Target, a protein adenylyltransferase from Bacillota: MPDKKYCYKDSDILINKFDIRDVKKLKLAERKLTMLRLLELFDDPIEGRFDLAHLQNIHRYIFQDIYEWSGEIRTIDIAKEHMFCNAKFIRPQADEIFLKLKKESYLGKLDNDGFIKRLAYYLGEINALHPFREGNGRSQREFIRALALRNGYVIHYDRITPKEMISASIKSFMCNYCEMEELIKKCIEIKL

Starting design, a 63-residue minibinder: KDDEKFREEVRELIKALIELLRRAAENGERFDDYIEEFDELFRRLQRLLRKYGFEAVYVNFWD

Folding the sequences together gives this model.
């Protein structure tokens, strides 16, 4: 069923700043524009308290050139393989996730194996939250990269494939974080 | 040295690409009118990233 909140009338095409009405053209433009913003963040990650607002600021920065709703929490329910968090519960669920992260000292007191395990946990939990209409994957990966970097770890996402990440994400949705832990282990480099 | 020069070149290309989009938006023009110049600058950015081995660092462009 068409989404009347975010899409052009009678279509699946997201309303965008360039009035692009072709799904392939929109997808290509979105990827190029978000690539530019992600490249800017590589050297200068967004500072924040690693809470929902920080994740929103990341999304706003990455998507600012294409969507008016960049950084905004969605107001409709969305699904892929599973139903993601109901829109009205996003903020309470986010508060729980990020309070736990704060209570764990932002993972700053863990050995390497513990860090990998807990980072995988938070990547999975934020993925299940899925707070935006689109761009959740890119935003949550940047959030995780920034968190890791603050703890002395470099994440190399080029060491894994989209298929591997999708598989690990599906498993983590069912609270099985083993694949996500293996992916983080492949990606991670300890900075001295 | 080479890393700092590379980073500055990347920043300048990104600035040029973003400025092109801002000019298009300010003039009320369609993205299609700027697509050729945008694509040329973008390909130049991709060549620069490939030359210094950084293209793979950002296989983060998918959802």

The site centers on the target's helical stretch R31–F42, which mixes nonpolar and charged side chains, and extends to F18 in a loop and to a patch around R138, R141, D158 and P162. The binder's first two helices lie against the helical stretch and F18, while its third helix and terminal D63 reach the patch. All structures are models, and all effects on binding are predicted from them, not measured.

Round 1 introduces L21→N + R22→I + L49→W + D63→E. Predicted engagement of the target wanes. With no reliable pose for the variant, only the old contacts offer clues: binder L21 lay against target F18 and L33, and binder L49 against target L39. Polar asparagine and bulky tryptophan may fit these nonpolar spots poorly. The starting sequence remains the working design.

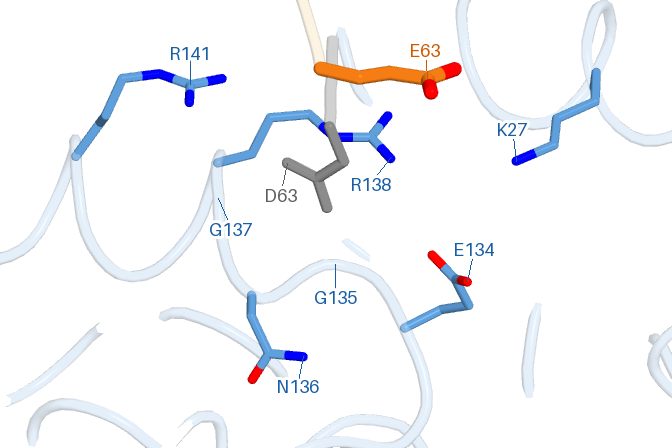
D63→E near target G135, G137 and R138, with the old side chain gray, the new one orange and target residues blue. In every panel, a dashed line is a polar contact in that particular model; the text follows the consensus of the predictions, so the two can differ.

In round 2, following R7→Y + F38→G + Y58→F + F61→W, predicted binding is essentially unaltered. Binder Y7 replaces a salt bridge to target D43 with hydrogen bonds and packing. Glycine gives up most of binder F38's contact with target K32, L33 and L36, but the pose shifts and binder V10 and L13 reach that leucine, perhaps compensating. The set is not kept.

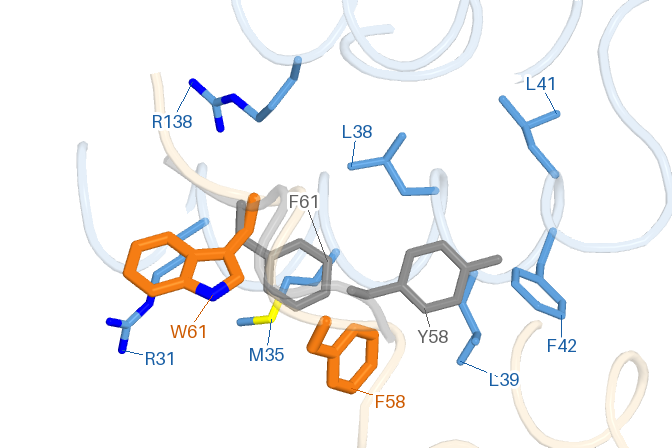
F61→W and Y58→F beside target R31, M35, L39 and F42.

Following R7→K + I14→L + I18→A + A56→Q in round 3, the binder is expected to bind more weakly. Its placement becomes uncertain. Binder I14 and I18 rested on target E40 and R37, whose side chains have nonpolar stems, and alanine at 18 would cover much less of that surface. The working design stands.

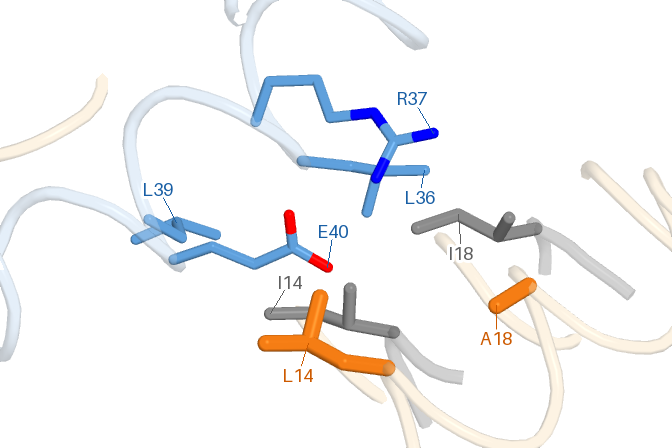
I14→L and I18→A beside target L36, R37 and E40.

Round 4 tests L17→A + I18→R + D39→H + D63→M. All told, this variant is predicted to bind more weakly and is dropped. No dependable pose emerges. Plausibly, alanine falls short of target L36, arginine is repelled by target R37, and the salt bridges to target K32 and R138 are missed.

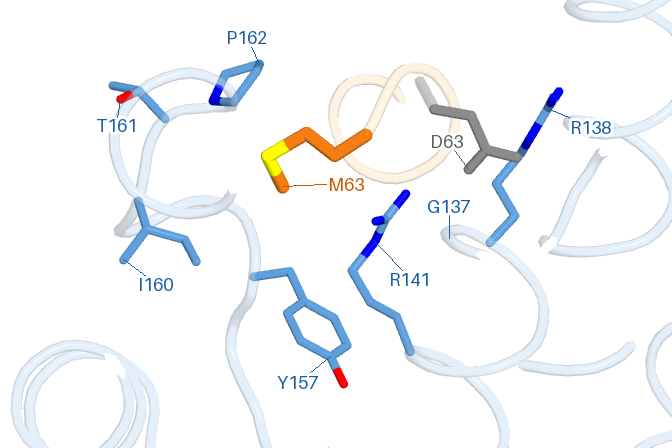
D63→M, laid onto the earlier pose, near target R138, R141 and P162.

In round 5, predicted binding with A56→G + N60→L + W62→D + D63→L holds. The binder loses W62's packing on target R141, P162 and M165, along with D63's salt bridge to target R138. In a shifted pose, binder L63 settles on target M165 and I166, which may offset those losses. Nothing is carried forward.

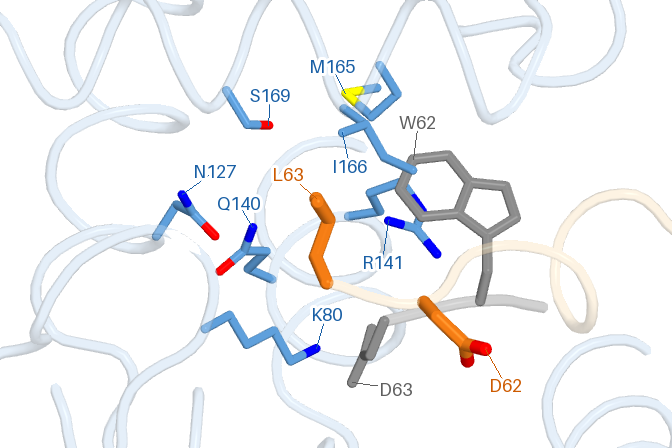
D63→L and W62→D near target R141, M165 and I166, with the old binder laid onto the new pose.

Applied to the working design in round 6, Y58→F + W62→D is computed to be about binding-neutral. Binder F58 lies against target L38, L39 and F42, and binder D62 pairs with target R31. Binder F61 takes over the tryptophan's contacts with target R141 and P162, suggesting that neighbors here can substitute for one another. The pair is not adopted.

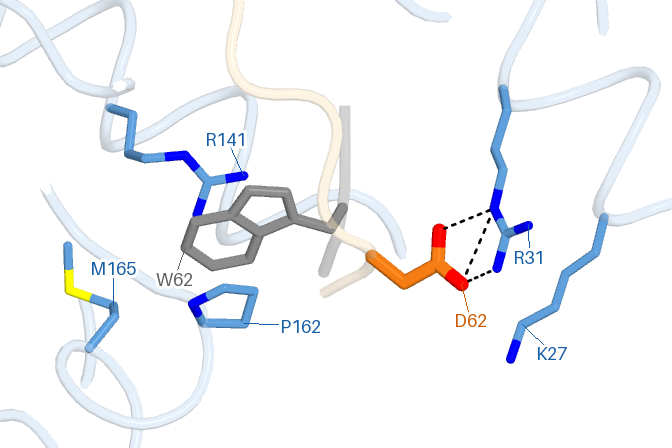
W62→D near target R31, R141 and P162.

Round 7 brings I14→V + L21→A + F31→Y + D63→L. Predicted engagement intensifies greatly. Binder V14 touches target L36 and L39 as well as E40, so the smaller side chain may let the first helix sit closer. Binder A21 keeps target F18 but leaves L33, and binder Y31 extends from target F18 to I20 and A29.

Binder L63 gives up the salt bridge to target R138, escapes the like charge of E134, and takes over W62's packing on target P162 and backbone hydrogen bond to R141. No single mutation can be credited, and D63→L brought no net gain in round 5's combination. This variant becomes the working design.

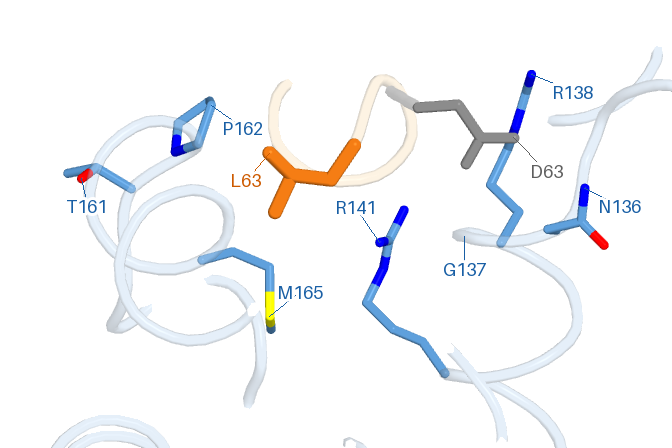
D63→L near target R138, R141 and P162.

In round 8, following I18→L + D39→N, predicted binding is enhanced. Binder L18 meets target L36 and R37 just as isoleucine did, and binder N39 hydrogen-bonds to target K32 in place of a salt bridge. These similar contacts do not explain the gain. Both mutations join the working design.

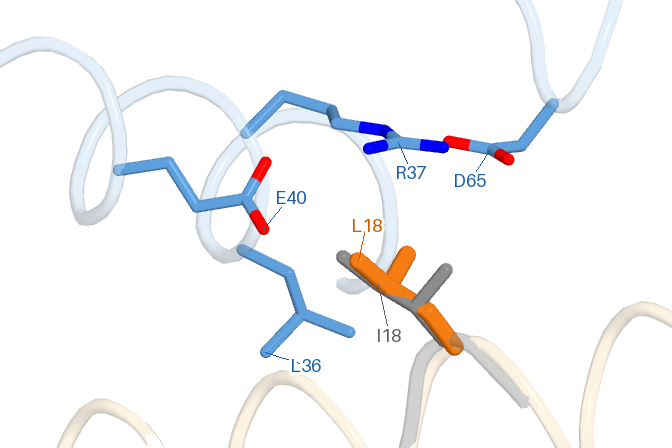
I18→L beside target L36, R37 and E40.

Following L17→A + F38→H + N39→V + L63→A in round 9, the binder is expected to bind far more weakly. The model cannot place it with confidence. Binder L17 and F38 both covered target L36, so weakening them together may expose the middle of the interface. Valine also cannot supply a side-chain hydrogen bond to target K32, and alanine offers target P162 little. The set is discarded.

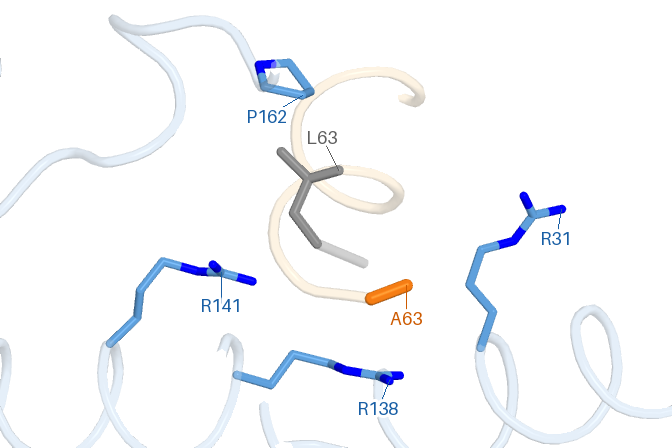
L63→A near target R138, R141 and P162.

Round 10 tests A56→G + W62→D. All told, the variant is predicted to bind much as before. Binder G56 only grazes target D158, and position 62 trades packing on target R31 for a place near the like-charged E134. Binder Y31 and L63 gain contact with target F18 and I166, respectively, possibly balancing this. The working design is unchanged.

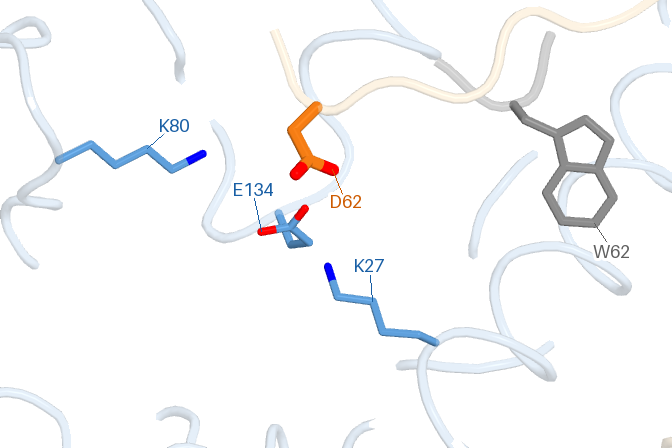
W62→D near target K27, K80 and E134, with the old binder laid onto the new pose.

In round 11, predicted binding with L18→V + L49→D + F61→H + L63→F worsens sharply. No trustworthy pose is found. Aspartate would put a charge against nonpolar target L39, and valine may be too short to span target L36 and R37. Binder F61 had made only glancing contact. None of these is retained.

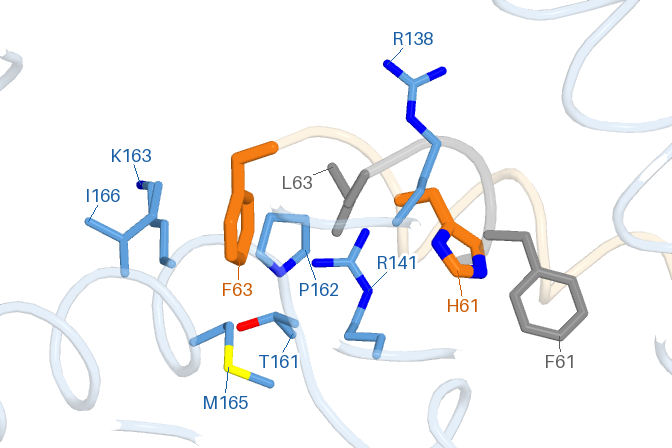
L63→F and F61→H, laid onto the earlier pose, near target R141, P162 and M165.

Applied to the working design in round 12, L17→V + L18→N + A25→L + Y31→W is computed to disfavor binding strongly. The pose is again uncertain. Both binder leucines on target L36 become shorter, and one turns polar, while larger residues at 25 and 31 may crowd target F18. The variant is set aside.

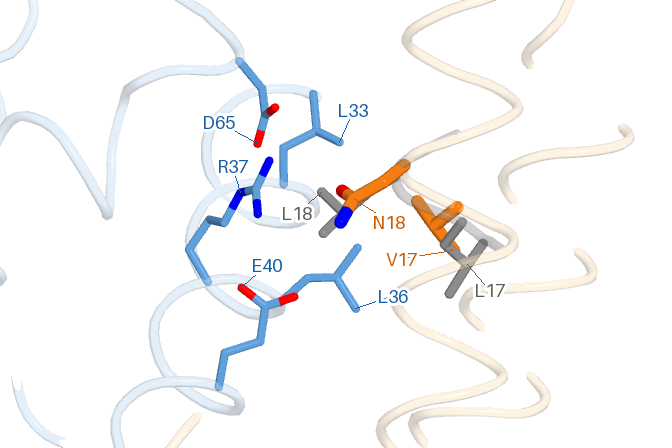
L18→N and L17→V beside target L33, L36 and R37.

Round 13 introduces F42→Y + W62→D. Predicted engagement persists about unchanged. Binder Y42 preserves the ring's packing on target K32, M35 and L36. The pose shifts, and binder D62 hydrogen-bonds to the backbone of target G135, G137 and R138 and pairs with that arginine, though close to acidic E134. Much as D63 once did, it fills this polar niche, but without net benefit, and the pair is not kept.

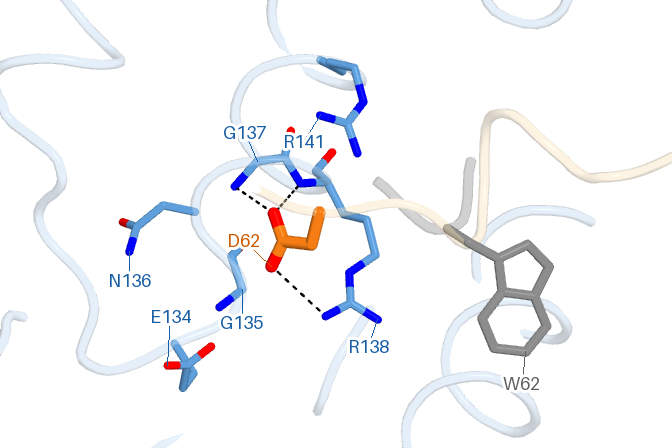
W62→D near target E134, G135, G137 and R138, with the old binder laid onto the new pose.

In round 14, following Y58→L + W62→D, predicted binding is broadly unaltered. Binder L58 keeps target M35 and adds L39, so an aromatic ring seems unnecessary here. Binder D62 makes little contact, while binder N60 gains hydrogen bonds to target T34 and the R31 backbone. The working design stays.

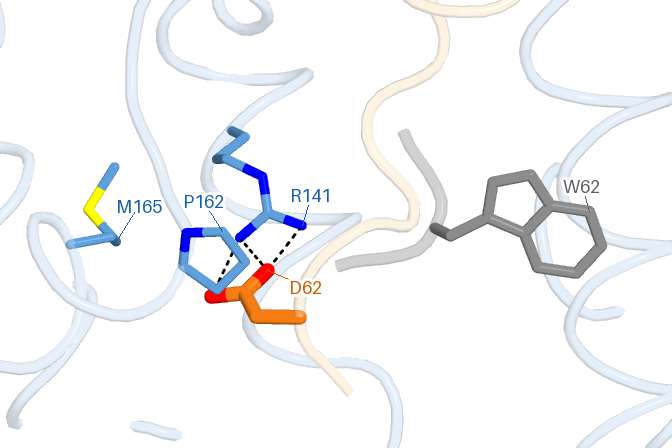
W62→D near target R141, P162 and M165, with the old binder laid onto the new pose.

Following A24→I + A25→M + F42→Q + L49→K in round 15, the binder is expected to bind far more weakly. Its position cannot be modelled reliably. Glutamine removes the ring that covered target K32, M35 and L36, lysine brings charge to target L39, and the enlarged residues at 24 and 25 may collide with target F18. The set is dropped.

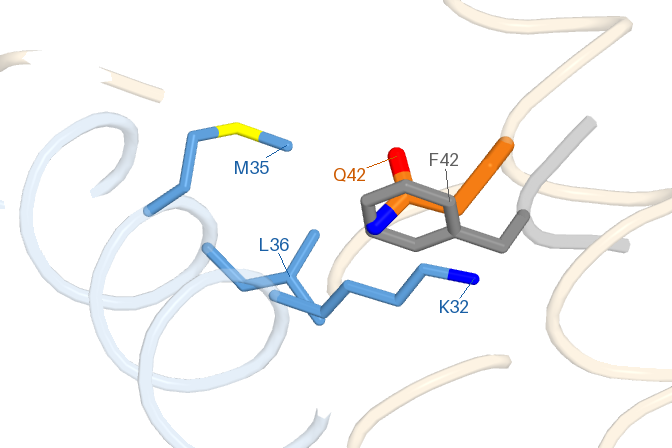
F42→Q beside target K32, M35 and L36.

Round 16 tests F42→H + N60→F. All told, the variant is predicted to bind more weakly. Binder H42 still touches target K32 and hydrogen-bonds to its backbone, but loses M35 and L36. Binder F60 adds target L38 and R141 to its contact with Y157. The lost nonpolar packing at 42 is a likely cause, although neither mutation is tested alone. The pair is not adopted.

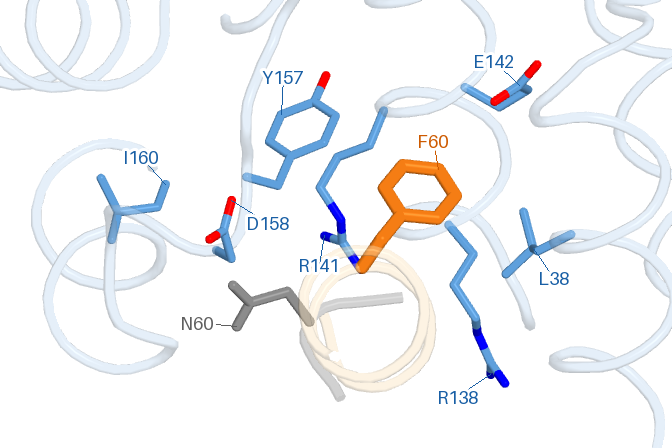
N60→F among target L38, R141 and Y157.

The best design overall comes from round 8 and carries I14→V + I18→L + L21→A + F31→Y + D39→N + D63→L. It has a confidently modelled interface and is predicted to bind far better than the start.

Final sequence: KDDEKFREEVRELVKALLELARRAAENGERYDDYIEEFNELFRRLQRLLRKYGFEAVYVNFWL

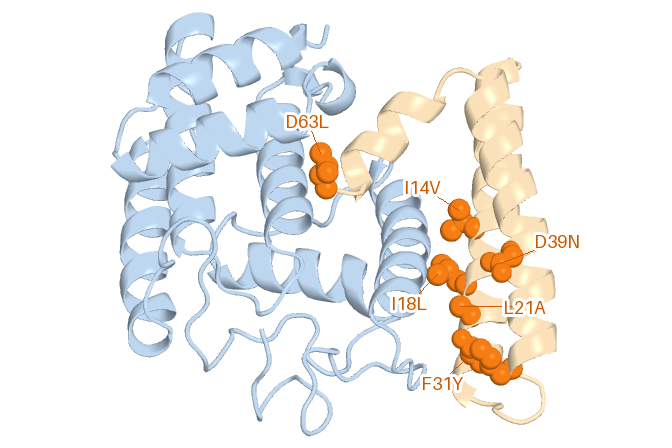
The final complex, with the target pale blue, the binder pale orange and side chains that differ from the start as orange spheres.

The predictions favor nonpolar cover over target M35, L36 and L39. On the binder, this means valine at 14, leucine at 17, 18 and 49, and phenylalanine or tyrosine at 42. Binder F38 adds to this cover, although its loss is tolerated in one shifted pose. Alanines at binder 21 and 25 suit target F18. At the edges, binder R7 pairs with target D43, N39 hydrogen-bonds to target K32, and L63 rests on target P162. Binder positions 56, 58 and 62 appear permissive.

The changes to avoid, inferred from combined mutations only, are shorter or polar side chains at binder 17 and 18, glutamine or histidine at 42, charge or great bulk at 49, and larger residues at 24 and 25.